# Reading a Nanobody Interface, Swap by Swap

The target is a DUF5340 domain-containing protein from Cyanophyceae, a group of cyanobacteria; DUF marks a domain whose function is unknown. The binder is a nanobody, a single antibody domain that usually grips its target with three loops, CDR1, CDR2 and CDR3. Both structures and outcomes here are computed, not measured: a model predicts each complex and judges the binding, and no lab result stands behind it.

Target sequence: MIVMEPLPLPSHIHYETILQILERKAQRVAAKDPMTQTQIQQLILTLRKAFSQQKQLERSCDQLRIPYEYHWSLSNQTPDHSPEA

Starting nanobody: QVQLQESGGGLVQAGGSLRLSCAASGSISRSSFLTWYRQAPGKQREWVATMYDDGSPTYASSVEGRFTLSRDNAKNTVYLQMNSLKPEDTAVYYCNLDSFRDSYWGQGTQVTVSS

Residue numbers simply count along each chain, so they don't follow an antibody numbering scheme.

In the starting model, the nanobody lies across helical parts of the target. Its CDR3 does much of the work. F100 nestles among the target's Y15, E16, L19 and F51, R101 forms a salt bridge with E16, and D98 forms one with R59 while lying against K55. N96 and S103 each hydrogen-bond to R59. In CDR1, F33 covers F51 and S52. In CDR2, Y52 spreads over L45, R48, K49 and S52, D53 pairs with R48, and T58 rests on K49. The framework helps too: Y37 hydrogen-bonds to R59, W47 lies on Q56, W105 lies on R59, and the backbone of R45 hydrogen-bonds to Q63, although its side chain sits near the like-charged R59.

Each variant below starts from the running best, the design that has fared best so far.

## S99N

What happens when S99, a small polar residue in CDR3, becomes the larger, still polar asparagine?

The swap is predicted to be harmless, with no real gain or loss, so the running best keeps S99. The old serine only grazes the target's F51, and the model gives no clear placement for N99. With so little contact at stake, a neutral result is perhaps unsurprising.

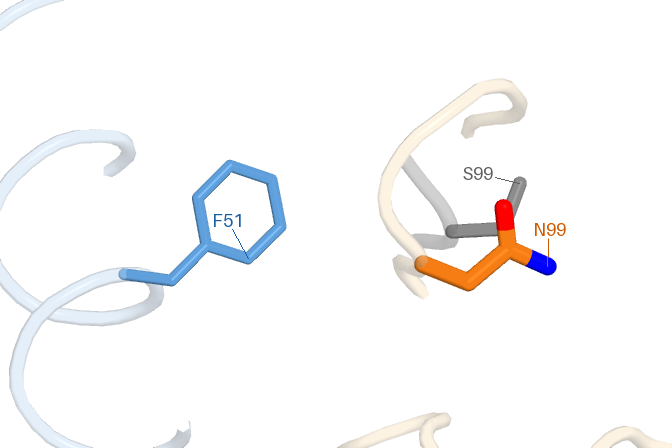
Close-up of S99N, with the old side chain in gray, the new one in orange and the target's F51 in blue. Only one of the repeated predictions is pictured each time, with dashes for its possible hydrogen bonds; some don't hold up in repeat predictions, and the text doesn't count them.

## D54E

D54 sits in CDR2. Does it matter if glutamate replaces it, keeping the negative charge but adding length?

It does: the swap is predicted to be helpful, and E54 joins the running best. D54 brushes only against L45 of the target, while E54 lightly reaches both L45 and R48. The likely benefit is that the longer side chain brings its negative charge nearer to the positive R48.

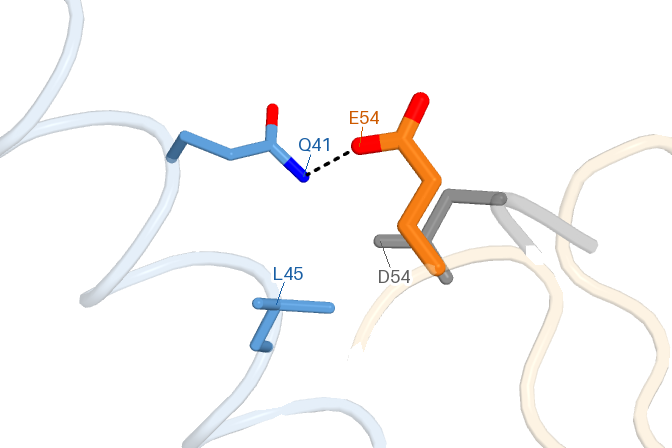
Close-up of D54E, with the target's Q41 and L45 drawn.

## F33L, D98E and S99R

Can three swaps work together if F33 in CDR1 becomes leucine, while in CDR3 D98 becomes glutamate and S99 becomes arginine?

The calculation strongly disfavors the trio, and the running best is unchanged. Before the swaps, F33 covers F51 and S52, D98 pairs with R59 beside K55, and S99 skims F51. Afterwards the model finds no dependable placement, so the new contacts can't be read. Leucine lacks the aromatic ring of phenylalanine, which may cost contact with F51, but nothing here separates the three effects.

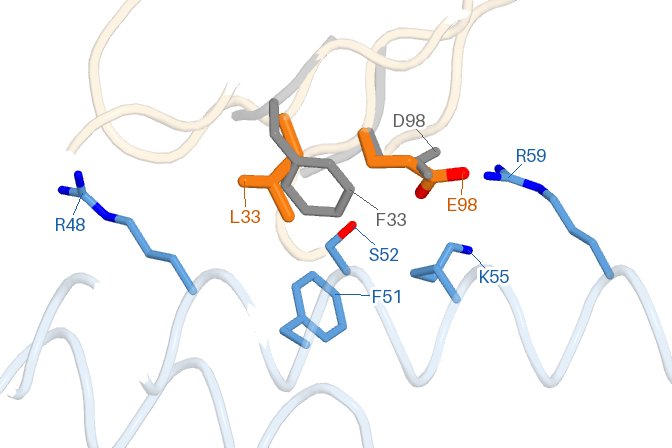
Close-up of F33L and D98E, laid onto the earlier design's pose, with the target's R48, F51, S52, K55 and R59 drawn.

## Y52F, N96Y and D98E

What if Y52 in CDR2 loses its hydroxyl by becoming phenylalanine, while in CDR3 N96 becomes tyrosine and D98 becomes glutamate?

Predicted affinity is much lower, and none of the three is carried forward. In the running best, Y52 lies over the target's R48, K49 and S52, N96 hydrogen-bonds to R59, and D98 forms its salt bridge with R59. The variant has no reliable pose to compare. One possible cause is crowding, since tyrosine is far bulkier than asparagine, yet the blame can't be assigned from a combined change.

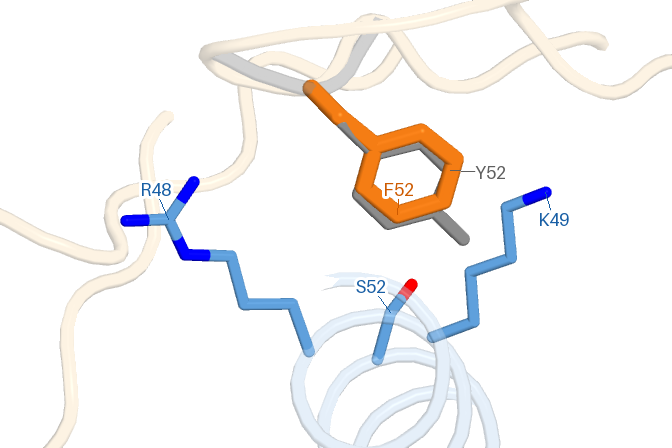
Close-up of Y52F, laid onto the earlier design's pose, with the target's R48, K49 and S52 drawn.

## F33Y and S103G

How does the design respond when F33 in CDR1 gains a hydroxyl as tyrosine, and S103 in CDR3 loses its side chain as glycine?

The modelled interaction gets much weaker, so F33 and S103 both stay. F33 had been covering F51 and S52, and S103 had been hydrogen-bonding to R59. Glycine has no side chain to make that bond, which may explain part of the loss. The tyrosine could matter as well, and the pair leaves the question open.

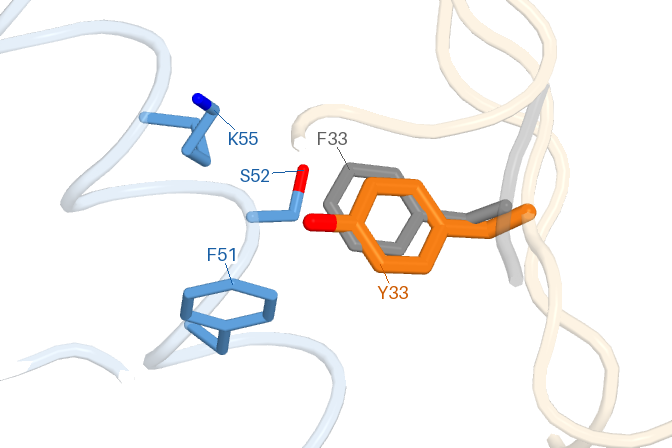
Close-up of F33Y, laid onto the earlier design's pose, with the target's F51, S52 and K55 drawn.

## F33H

Now position 33 changes by itself. Can histidine, a smaller and more polar ring, stand in for phenylalanine in CDR1?

On its own, this swap is predicted to be very harmful, and the running best still has F33. The phenylalanine rests against F51 and S52, whereas the histidine variant has no settled pose. Histidine's greater polarity probably makes it a poorer partner for the greasy face of F51.

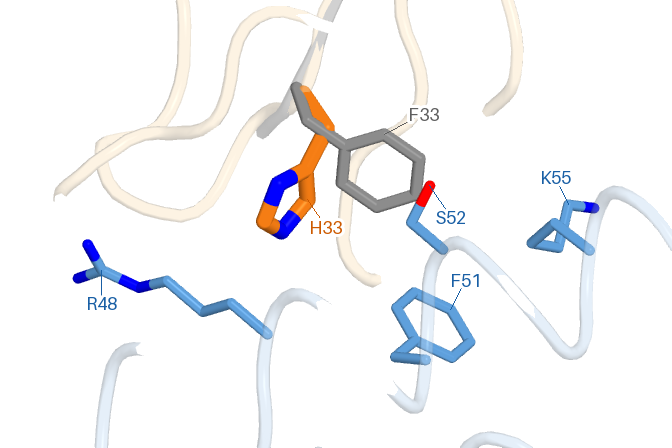
Close-up of F33H, laid onto the earlier design's pose, with the target's R48, F51, S52 and K55 drawn.

## D98P

What does D98 contribute in CDR3, if proline takes its place and brings a rigid, uncharged side chain?

A great deal, according to the model: the swap is strongly disfavored, and D98 remains. The aspartate lies against K55 and forms a salt bridge with R59, both positively charged. Proline can't offer a negative charge to either one, which probably accounts for much of the predicted loss. Its rigidity may also disturb the loop.

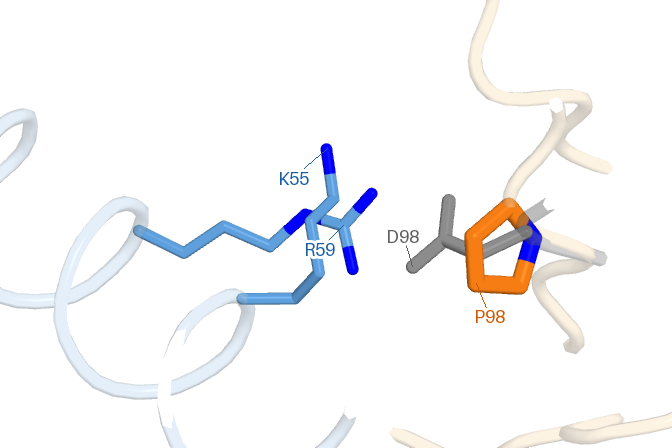
Close-up of D98P, laid onto the earlier design's pose, with the target's K55 and R59 drawn.

## D98H, F100W and R101G

Three CDR3 neighbors change at once here. Is there room for histidine at 98, tryptophan at 100 and glycine at 101?

Predicted affinity drops sharply, and the running best keeps its original CDR3. There, D98 pairs with R59, F100 fills a spot among Y15, E16, L19 and F51, and R101 forms a salt bridge with E16. Histidine and glycine both give up a charge that had an opposite partner, a plausible reason for the loss. Whether the larger ring at 100 does harm can't be told from this variant.

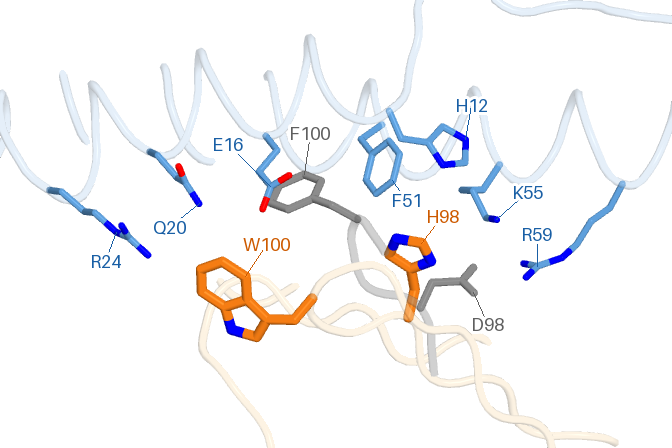
Close-up of F100W and D98H, laid onto the earlier design's pose, with the target's H12, E16, Q20, R24, F51, K55 and R59 drawn.

## F33H and T58E

Histidine returns at position 33 of CDR1, this time with T58 in CDR2 changed to glutamate. Does the company make a difference?

Together the swaps are predicted to be helpful, and both enter the running best. H33 now lies against F51 and S52, just as F33 did, and E58 still rests on K49, as T58 did. Since F33H fails alone in the same background, the gain depends on T58E being present. Glutamate's negative charge suits the positive K49, a likely source of the benefit, though T58E is never tested alone.

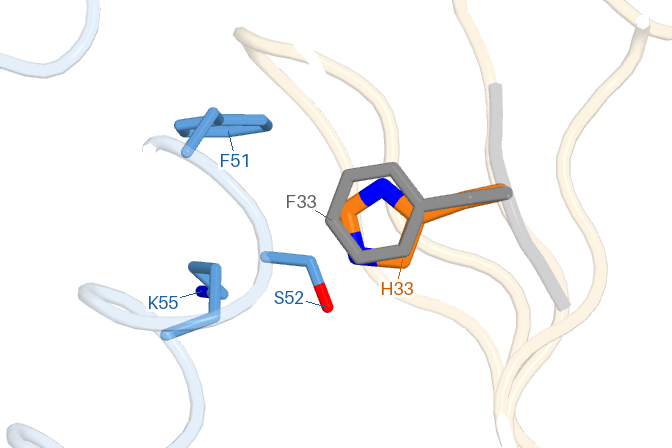
Close-up of F33H, with the target's F51, S52 and K55 drawn.

## S29P, D53Q and S56A

What becomes of the running best when S29 in CDR1 turns to proline, and in CDR2 D53 turns to glutamine and S56 to alanine?

This trio is favored by the calculation, and all three swaps are carried forward. Position 29 has no steady contact with the target before or after, and position 56 merely skims K49 in both models. The visible change is at 53, where an aspartate that only grazed R48 gives way to a glutamine that hydrogen-bonds to it. That new bond may help, but the credit belongs to the set.

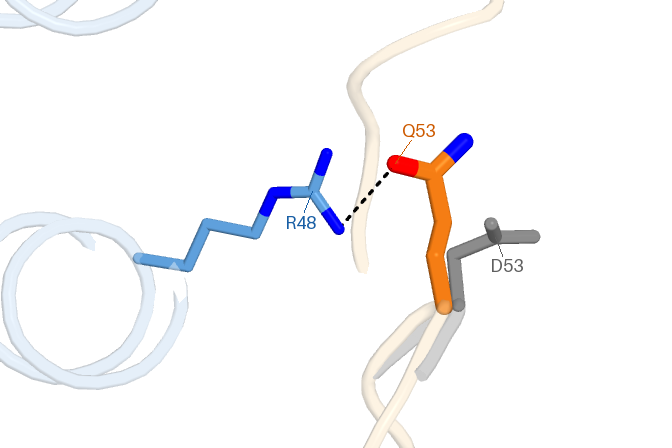
Close-up of D53Q, with the target's R48 drawn.

## S103T

Does S103 in CDR3 tolerate threonine, which keeps the hydroxyl and adds a methyl group?

Yes, the swap makes next to no difference to the prediction, and the running best stays with serine. S103 hydrogen-bonds to R59, while T103 hydrogen-bonds to K55 instead. Exchanging one polar contact for another fits an even result.

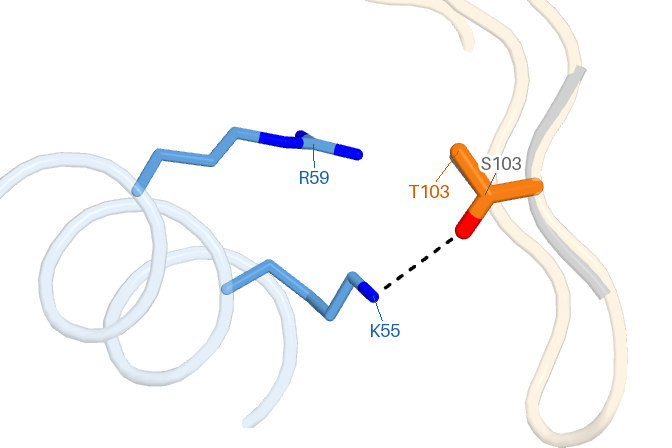
Close-up of S103T, with the target's K55 and R59 drawn.

## Y52K, S99Y and F100W

How do three larger changes fare together: lysine at 52 in CDR2, and tyrosine at 99 and tryptophan at 100 in CDR3?

Poorly: the modelled interaction gets much weaker, and none is kept. Y52 had covered R48, K49 and S52, S99 had brushed F51, and F100 had filled its place among Y15, E16, L19 and F51. Lysine would bring a positive charge toward R48 and K49, which are positive themselves, so repulsion is one possible cause. The two bulkier CDR3 residues may contribute equally well.

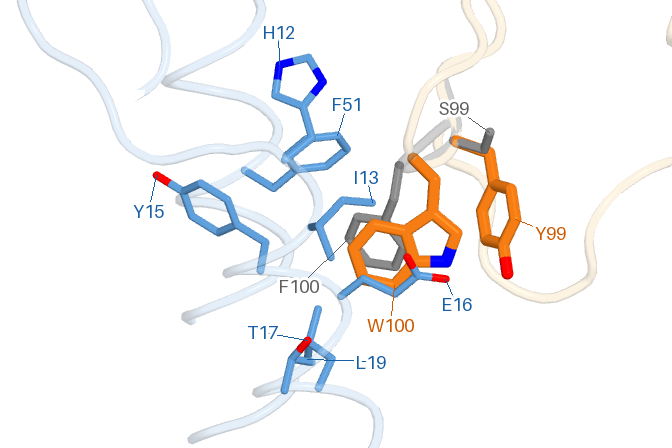
Close-up of F100W and S99Y, laid onto the earlier design's pose, with the target's H12, I13, Y15, E16, T17, L19 and F51 drawn.

## Y52L

With nothing else altered, can leucine do the job of Y52 in CDR2?

The calculation says no, and by a wide margin, so Y52 stays. The tyrosine spreads over R48, K49 and S52, but the leucine variant has no trustworthy placement. Leucine is greasy yet has neither an aromatic ring nor a hydroxyl, so it probably can't replace the tyrosine's broad, partly polar contact.

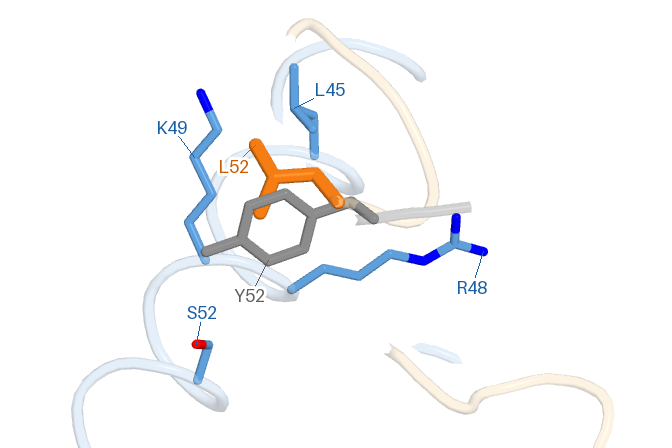
Close-up of Y52L, laid onto the earlier design's pose, with the target's L45, R48, K49 and S52 drawn.

## G55T

G55 sits in CDR2 and has no side chain. What follows from giving it threonine's?

The swap is predicted to be very harmful, and the glycine is retained. G55 only skims L45, so lost contact hardly explains the size of the drop. More likely, the added bulk doesn't fit, or the loop needs glycine's flexibility; the contacts can't decide between these.

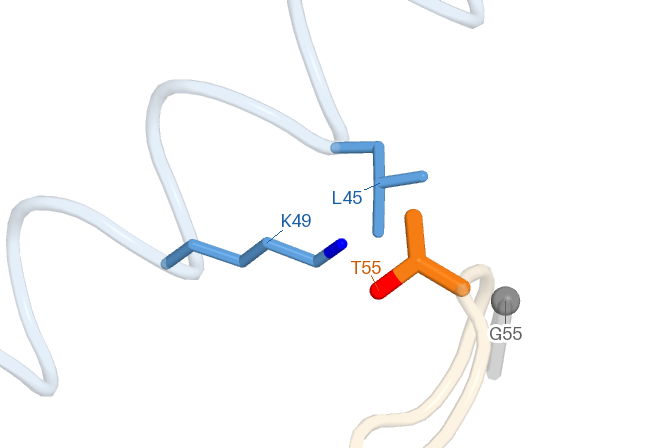
Close-up of G55T, laid onto the earlier design's pose, with the target's L45 and K49 drawn.

## P57T

Can a CDR2 residue matter without touching the target, if P57 becomes threonine?

Here it seems to: predicted affinity is higher, and T57 joins the running best. Neither residue has a steady contact of its own. Elsewhere, Y52 now reaches L45 and Q53 lies against R48, though E54 comes close to the like-charged E23. Losing proline's rigidity may let the loop settle better, but that is only an inference.

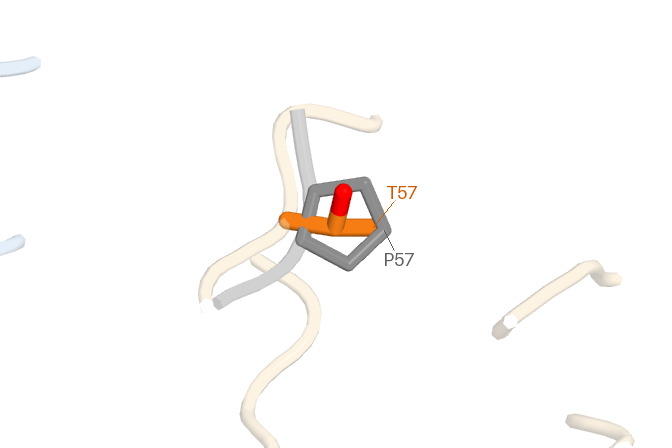
Close-up of P57T, where no target residue is close enough to be drawn.

## Y52Q and A56L

What if CDR2 takes glutamine at position 52 and the larger, greasier leucine at 56?

The pair is strongly disfavored, and the running best keeps Y52 and A56. Y52 covers L45, R48, K49 and S52 and also hydrogen-bonds to S52, while A56 sits against L45. Glutamine is polar but has no ring to cover that surface, a likely weakness. Leucine's extra bulk may add to the trouble, and the two effects remain tangled.

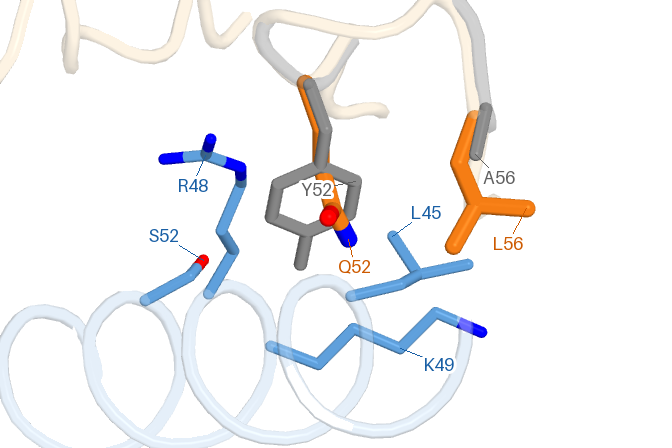
Close-up of Y52Q and A56L, laid onto the earlier design's pose, with the target's L45, R48, K49 and S52 drawn.

## S103I

Finally, S103 in CDR3 becomes isoleucine, greasy and without a hydroxyl. Does the position accept it?

The model predicts a large loss, and S103 stays. Serine's hydrogen bond to R59 is something isoleucine's side chain can't make. Threonine, which keeps a hydroxyl, is tolerated here, so the need for a polar group is a reasonable inference.

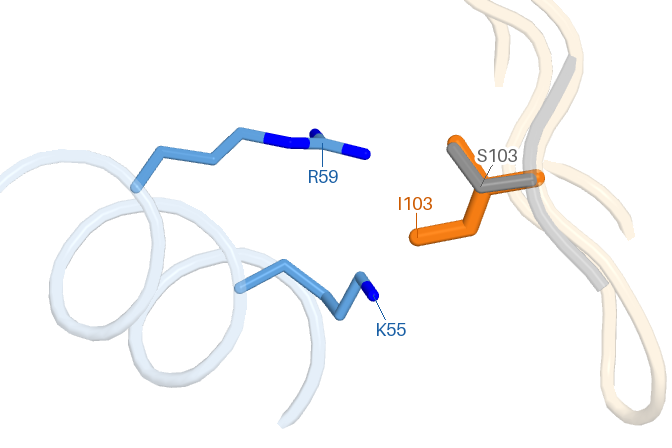
Close-up of S103I, laid onto the earlier design's pose, with the target's K55 and R59 drawn.

## The design that comes out on top

The overall best is the running best after P57T. It carries S29P, F33H, D53Q, D54E, S56A, P57T and T58E, and its predicted affinity is far higher than that of the start.

Final nanobody: QVQLQESGGGLVQAGGSLRLSCAASGSIPRSSHLTWYRQAPGKQREWVATMYQEGATEYASSVEGRFTLSRDNAKNTVYLQMNSLKPEDTAVYYCNLDSFRDSYWGQGTQVTVSS

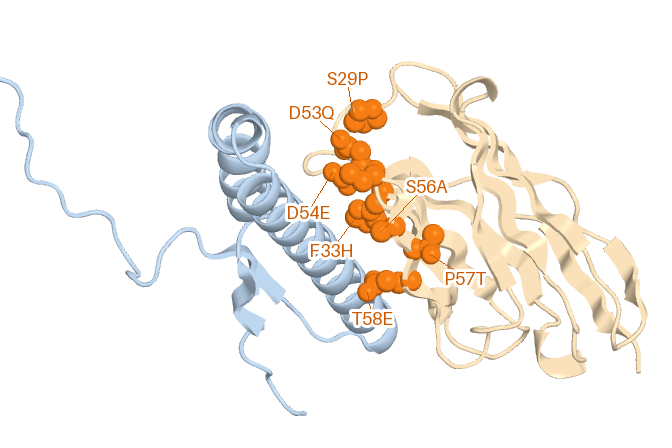
The whole final complex, with the target in pale blue, the binder in pale orange and the side chains that differ from the start as orange spheres.

## What this target wants from a binder

The predictions favor a binder that answers the target's positive patch, R48, K49, K55 and R59, with negative and polar groups. In the final model, E54 pairs with R48, E58 with K49, and D98 with R59. D54E helps by itself, and replacing D98 with proline alone is very costly. The case for E58 is less direct, because it arrives with F33H.

Y52 should stay a tyrosine. Leucine alone fails there, and phenylalanine, lysine and glutamine all appear in failed combinations. Position 33 calls for a ring against F51 and S52: phenylalanine serves the start, and histidine works only alongside E58. Position 103 favors a small side chain with a hydroxyl, serine or threonine, over isoleucine.

F100, set among Y15, E16, L19 and F51, and R101, paired with E16, look worth keeping, as does N96 with its bond to R59. The evidence is weaker for these, since they change only in groups.

What to avoid, on these predictions, is side-chain bulk at G55, the loss of negative charge at 98, and a greasy residue at 103. P57T adds a last lesson: a loop residue that never touches the target can still shift the predicted outcome, so CDR2 deserves attention beyond its contacts.